Substitutions in a minibinder against a bacterial ACT domain-containing protein

Target sequence: MKLKVSKTDVWAANIEDRPGGLARKLETLCAAGANLEFVIARRSPDKPGQGVVFLTPLKGARQVKAAQAAGFTPRKASTVRIEGDDKPGIGAKITSDLAAAGVNLRGLSAAAIGKKFVAHVALDSADDAAKAIRVLKALK

Starting binder sequence: GPEEISEEEYLKIDDKYLDETEISNLGDIVAVSFAAGDYFYVALVDDAEIKKAYKVENGDELELGNRTIKVFIIKDGDEYPFFFDVKLN

In silico complex, binder last:
Amino acid sequence: MKLKVSKTDVWAANIEDRPGGLARKLETLCAAGANLEFVIARRSPDKPGQGVVFLTPLKGARQVKAAQAAGFTPRKASTVRIEGDDKPGIGAKITSDLAAAGVNLRGLSAAAIGKKFVAHVALDSADDAAKAIRVLKALK
Amino acid sequence: GPEEISEEEYLKIDDKYLDETEISNLGDIVAVSFAAGDYFYVALVDDAEIKKAYKVENGDELELGNRTIKVFIIKDGDEYPFFFDVKLN
Repeated sequence: MKLKVSKTDVWAANIEDRPGGLARKLETLCAAGANLEFVIARRSPDKPGQGVVFLTPLKGARQVKAAQAAGFTPRKASTVRIEGDDKPGIGAKITSDLAAAGVNLRGLSAAAIGKKFVAHVALDSADDAAKAIRVLKALK
Repeated sequence: GPEEISEEEYLKIDDKYLDETEISNLGDIVAVSFAAGDYFYVALVDDAEIKKAYKVENGDELELGNRTIKVFIIKDGDEYPFFFDVKLN
């Protein structure tokens, strides 16, 4: 199997936990030309009335300016984007191969549409991300 | 050394290279960068504002806040994947 593997930067912002809170953040990024591939938004534990949104990618200085104006900051954790053909067991193989290489995951999000999947793996360091990229690009 | 350029000049070029931009979180500032031709372009973005922008040659040193980095431009095949090598003192 052949995977497309790349580093991406995930951005985070606080949002109001009420109708429109997420929408206003996304509208600001859309106006700057952002075409997002990954968005997760949820309530913040232990912070009533607040949520958090994580998203990627942002491209170029115009989108970075808009993101900062809207309260987004890049996450410190390194993230690797993985794309490929969706088949039974692909997630188990990816995670097993990373474990065999000594790479622990900070987080994983994945979705499939049609015959394709996309996954975003958060890692503790840039070194772990580089190792993950090398391991996953070598898969056959 | 690096040639400082205007925000307007940077954004005009940045608009043509969106799919090739790299974003680096330097802690208190975000660097947006890409390679075009024989040059590396960098914008330092903080507080929703481009604070500085540079046109950089291979081997130039660039001061980013309280650090100095040396830029290495590596061309690779048809995609010219340039990268921004950060070297802390």

The target is a bacterial ACT domain-containing protein, or possibly one domain of it. The site centers on a target helix carrying A61, R62, V64, K65, Q68 and A69, together with the preceding loop of L58, K59 and G60. Target D9, W11 and P74 lie alongside. The 89-residue binder meets this surface with its first helix, several strands and their adjoining loops.

All structures here are modeled, and every effect on binding is an estimate that no experiment has tested. Each mutant carries one substitution and is compared with the template, the best design so far, which at first is the starting binder.

Introducing N25I into the binder's first strand is predicted to leave affinity about the same. Asparagine rests against target P74, and isoleucine does likewise. The more hydrophobic side chain finds no additional partner, and the template keeps N25.

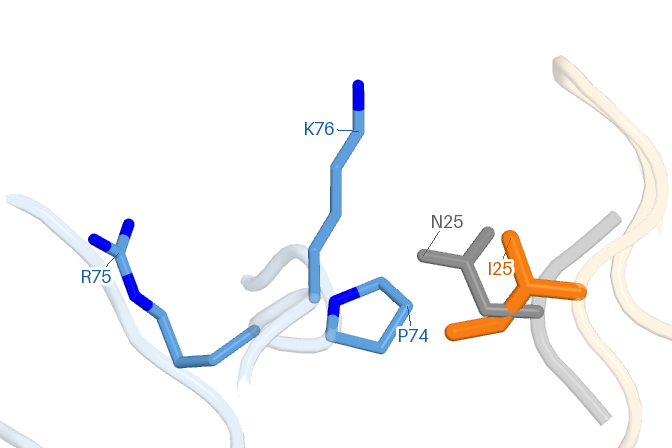
N25I near target P74, R75 and K76, with the old side chain in gray, the new one in orange and target residues in blue. The close-ups each come from a single predicted structure, whose polar contacts are dashed; the text goes by what most predictions agree on, which may be fewer bonds.

For V32F, in the second strand, the predicted effect on binding is strongly unfavorable. Valine fits against target G60, A61 and V64, where the loop enters the helix. The mutant cannot be placed reliably on the target, which suggests that this spot has no room for an aromatic ring.

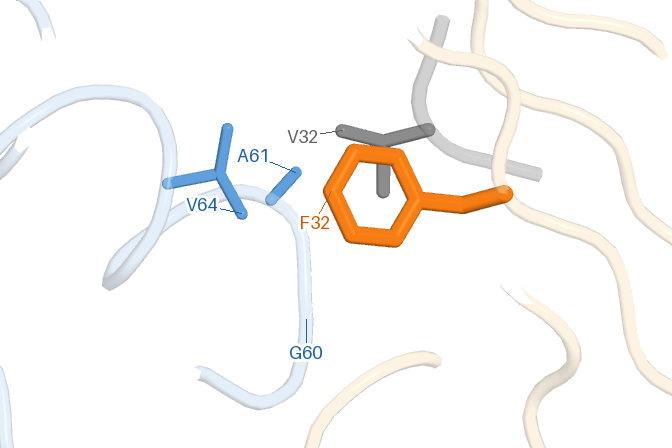
V32F with target G60, A61 and V64.

The E49D variant, altered in the fourth strand, is predicted to be an equivalent binder. Both glutamate and the shorter aspartate only graze target K65 and Q68, so side-chain length probably matters little here. The template is unchanged.

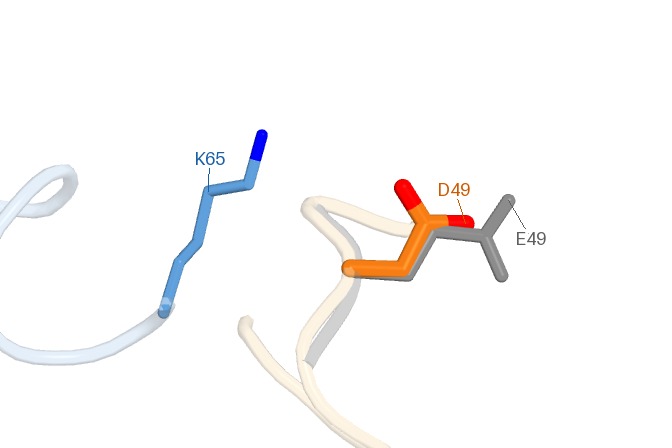
E49D beside target K65.

Introducing D46Y into the third strand sharply lowers predicted affinity. Aspartate makes only marginal contact with target Q68, yet the tyrosine mutant yields no dependable model of the complex. The ring may be hard to accommodate, but the original contact does not explain so large a loss.

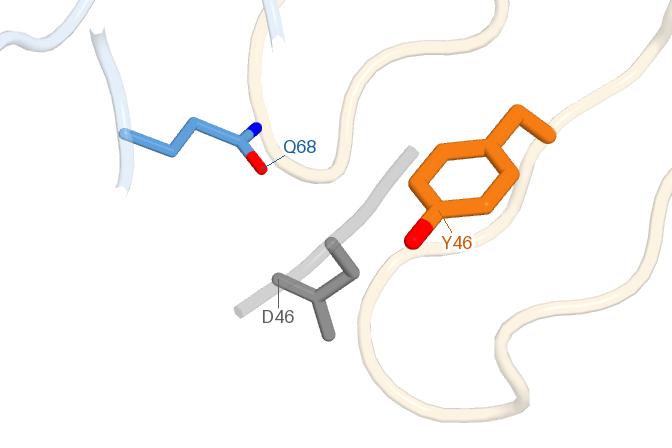
D46Y overlaid on the template's pose, near target Q68.

The computed effect of V45Y, also in the third strand, is highly unfavorable for binding. Valine lies against target V64 and K65 and makes a backbone hydrogen bond to target Q68. With tyrosine, no convincing bound arrangement emerges. A much larger side chain plausibly pushes the strand away from the target helix.

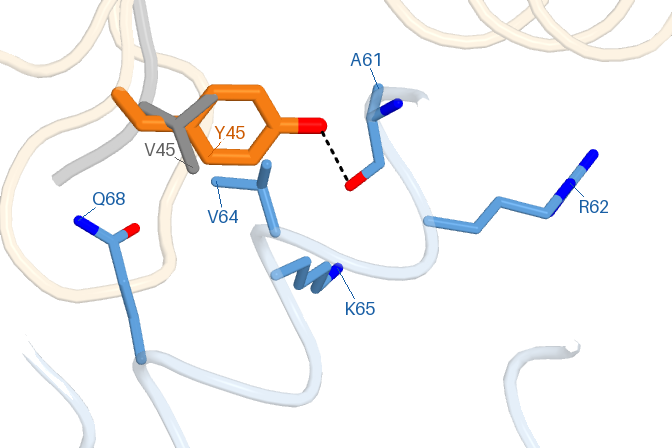
V45Y with target A61, R62, V64, K65 and Q68.

The D14L variant, in the binder's first helix, is predicted to be a severely impaired binder. Aspartate touches target G60 and hydrogen-bonds to the backbone of target A61. The first turn of a helix exposes backbone NH groups, which suit a carboxylate well. Leucine's side chain cannot accept a hydrogen bond, a likely reason why this mutant's placement is uncertain.

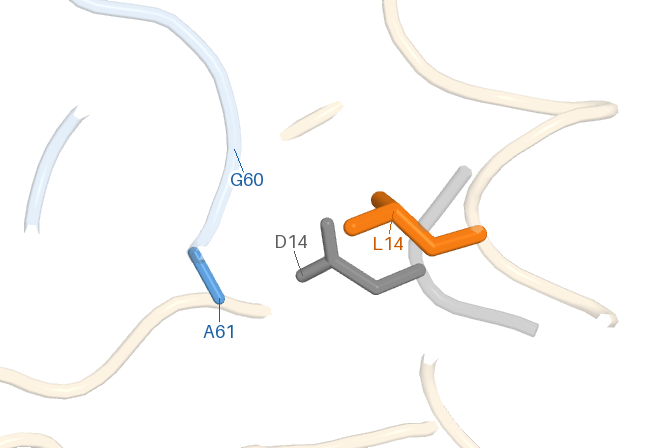
D14L beside target G60 and A61.

Putting V30K into the second strand is expected to reduce affinity greatly. Valine sits in a hydrophobic patch formed by target W11, V64 and P74. The lysine mutant gives no trustworthy complex, probably because burying a charge among these nonpolar groups is costly.

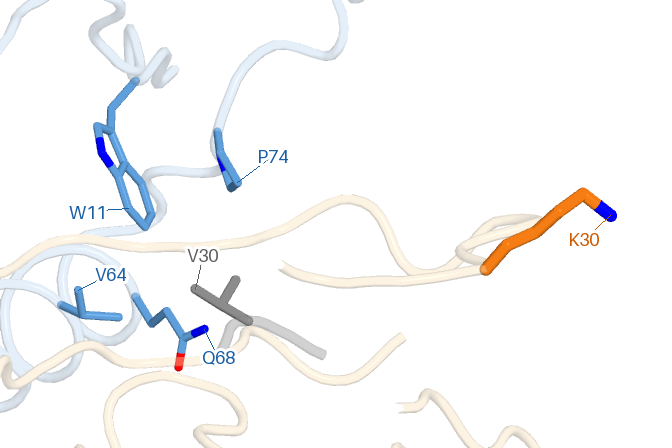
V30K overlaid on the template's pose, with target W11, V64, Q68 and P74.

For D14E, the predicted effect on binding is favorable. Glutamate keeps the contact with target G60 and the hydrogen bond to the backbone of target A61, and it now packs against A61 as well, while binder Y10 loses its contact with that residue. The extra methylene seems to improve the fit while preserving the carboxylate. D14E is carried forward, and this mutant becomes the template.

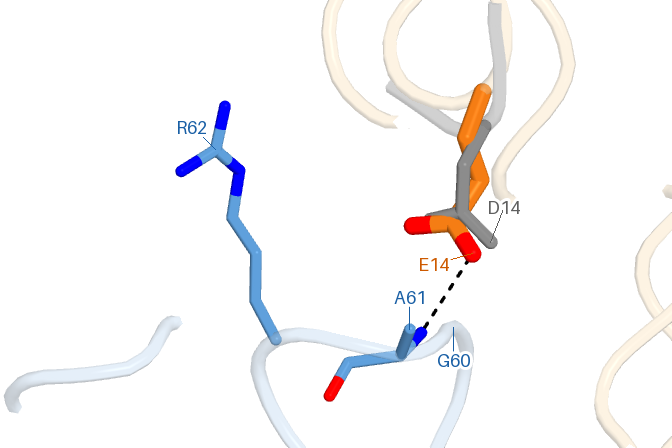
D14E with target G60, A61 and R62.

The E14K variant of the new template is modeled as a far weaker binder. Glutamate's packing and hydrogen bond at target G60 and A61 give way to a complex with no well-defined arrangement. Lysine's positive side chain cannot accept that bond, and it is probably unwelcome at the start of a helix flanked by target K59 and R62.

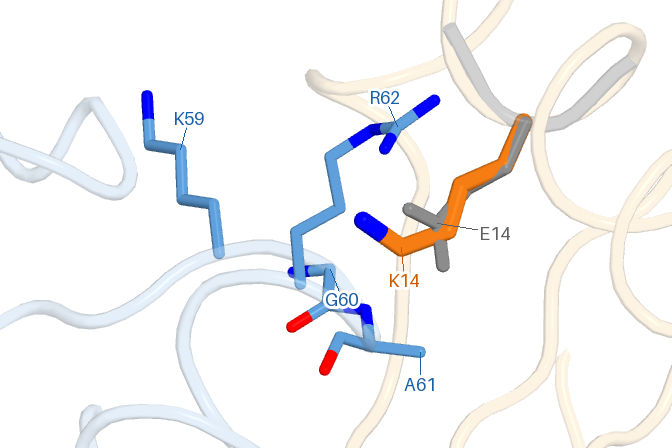
E14K overlaid on the template's pose, with target K59, G60, A61 and R62.

Introducing V30I roughly maintains predicted affinity. In the current template, valine contacts target W11 and V64, and isoleucine also reaches target P74. Meanwhile, binder I23 loses contact with target L58, and binder V45 loses its backbone hydrogen bond to target Q68. The gain and losses may offset each other, and V30 stays.

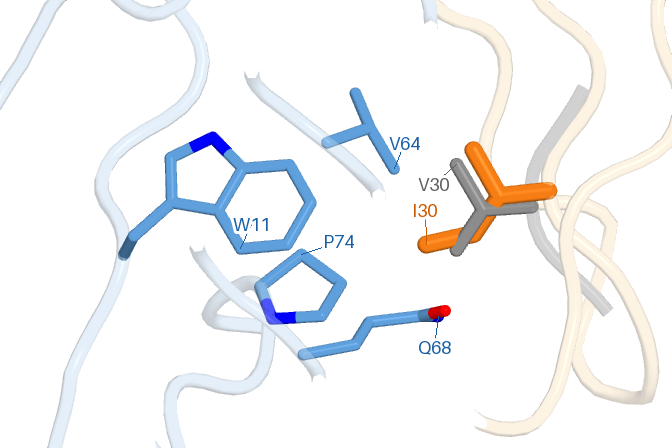
V30I among target W11, V64, Q68 and P74.

The computed effect of I23V, in the first strand, is neutral for binding. Isoleucine touches target W11, L58 and V64, whereas the shorter valine reaches only V64. This position's contacts with W11 and L58 therefore appear dispensable, although nothing is gained by removing them. The template retains I23.

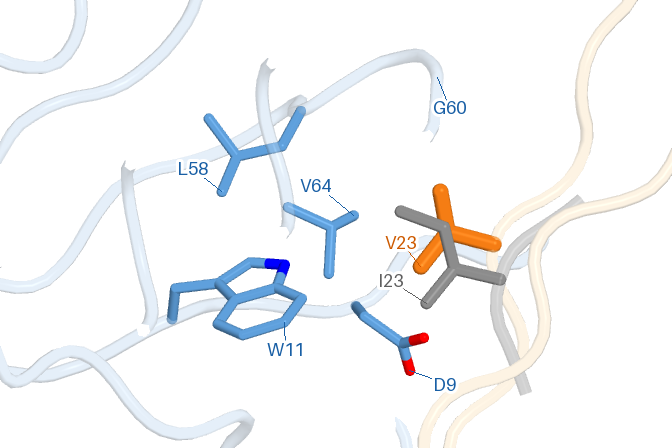
I23V with target D9, W11, L58, G60 and V64.

For the E14Y variant, the prediction is a much poorer binder. Glutamate fits against target G60 and A61, but with tyrosine the binding geometry is unresolved. Although tyrosine can form hydrogen bonds, its bulky, neutral ring is presumably a poor substitute for a carboxylate. Of the residues tried here, only the acidic ones support a reliable model.

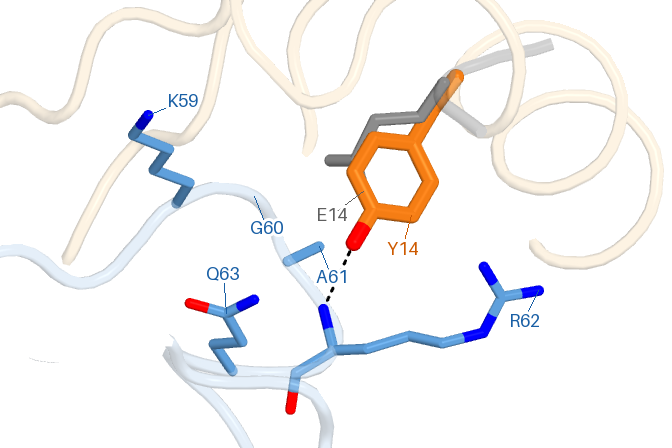
E14Y with target K59, G60, A61, R62 and Q63.

Introducing D15P into the first helix is predicted to cut affinity steeply. Aspartate forms a salt bridge with target R62, and the proline mutant has no credible placement on the target. Proline both removes the charge and tends to disrupt helices, here right beside binder E14. Either effect could be responsible, and this mutant does not separate them.

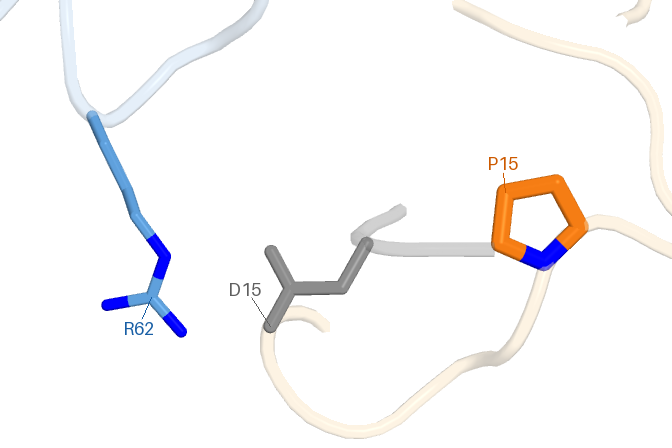
D15P overlaid on the template's pose, near target R62.

For E49K, the expected effect on binding is neutral. Like glutamate, lysine merely brushes target K65 and Q68. Tolerance of a reversed charge, as well as a shortened side chain, suggests that binder position 49 contributes little to the interface. E49 remains.

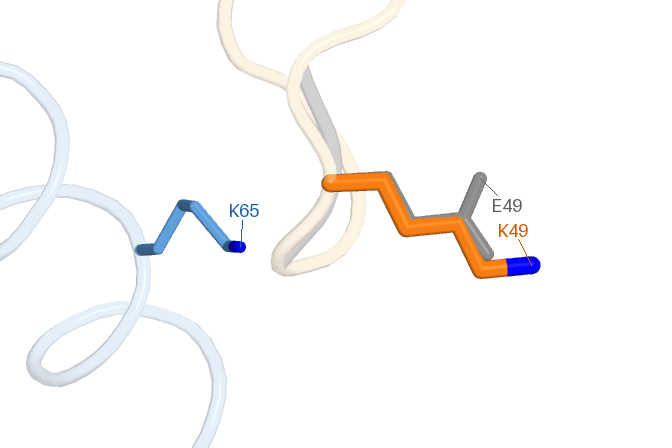
E49K beside target K65.

The A48N variant, in the loop before the fourth strand, is predicted to be an impaired binder. Asparagine preserves alanine's backbone hydrogen bond to target Q68 and its packing against target Q68 and A69. Elsewhere, binder V45 gains contact with target A61, while binder I50 loses contact with target K65. The larger residue may shift how the neighboring strands sit, and the template keeps A48.

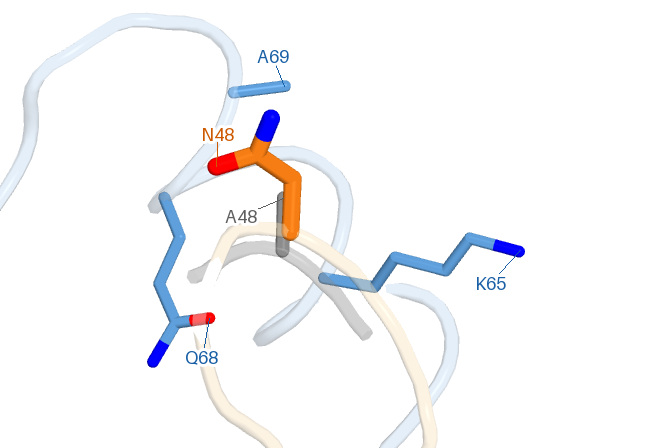
A48N with target K65, Q68 and A69.

Introducing N25E leaves modeled affinity essentially unchanged. Glutamate leans on target P74 just as asparagine does. Amide, hydrophobic and acidic side chains all fare alike here, so this contact seems to demand little chemically. The substitution is not retained.

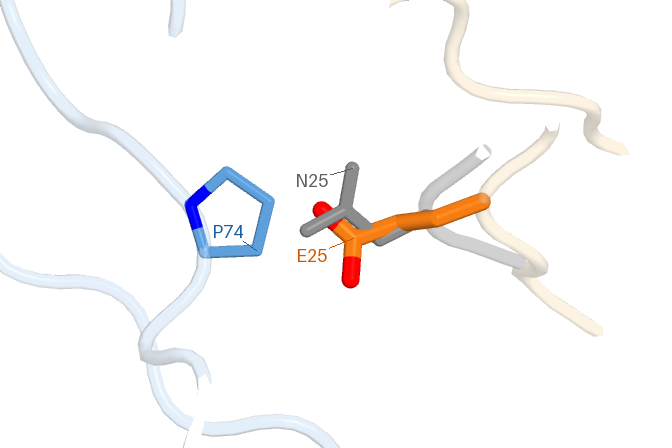
N25E beside target P74.

The predicted effect of D46Q is favorable for binding. Glutamine, like aspartate, scarcely reaches target Q68. The new contacts arise elsewhere, between binder I23 and target D9 and between binder V30 and target P74. A small adjustment in how the binder sits may be responsible, though the local contact does not reveal why. D46Q joins the template.

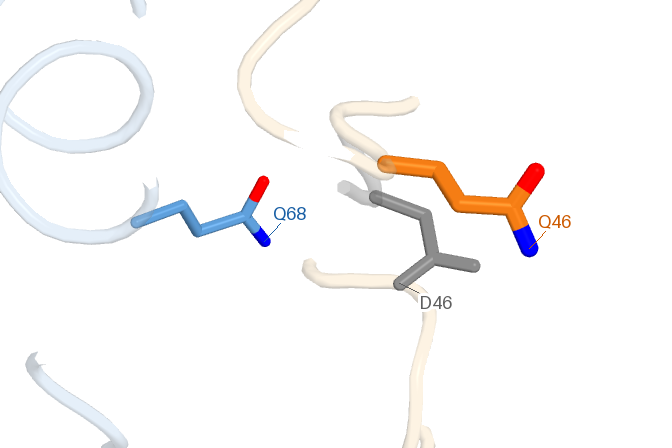
D46Q beside target Q68.

The best design in the series is D14E+D46Q, which is predicted to bind far better than the starting binder.

Final binder sequence: GPEEISEEEYLKIEDKYLDETEISNLGDIVAVSFAAGDYFYVALVQDAEIKKAYKVENGDELELGNRTIKVFIIKDGDEYPFFFDVKLN

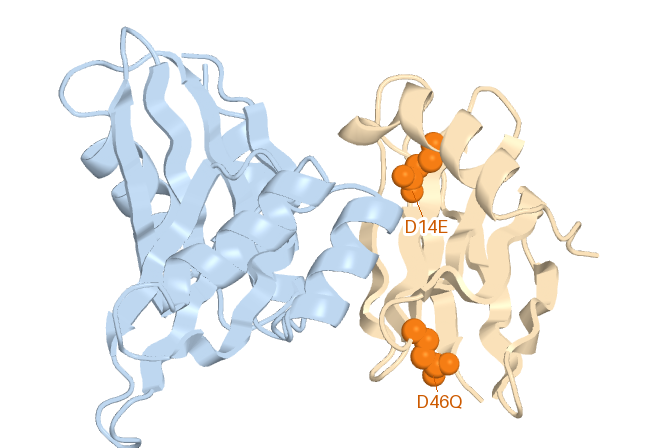
The whole final complex, with the target in pale blue, the binder in pale orange and the side chains of D14E+D46Q as orange spheres.

Against this target, the predictions favor an acidic binder helix next to a compact hydrophobic surface. Binder position 14 calls for a carboxylate to meet the backbone of target A61, with glutamate preferred over aspartate. In the final model, binder E7, D15 and D19 form salt bridges with target K65, R62 and K59, respectively. Binder L11 and L18 add packing, and binder T21 hydrogen-bonds to the backbone of target G60, though no mutant isolates the value of these supporting interactions.

On the binder's strands, the predictions favor modest aliphatic side chains around target V64: valine or isoleucine at positions 23 and 30, and valine at 32 and 45. Near target Q68, they prefer alanine to asparagine at binder position 48, and glutamine to aspartate at 46. Binder positions 25 and 49 tolerate varied chemistry without a predicted gain. The changes the models argue against in the binder are aromatic rings at 32, 45 or 46, lysine at 30, proline at 15, and leucine, lysine or tyrosine in place of the acid at 14.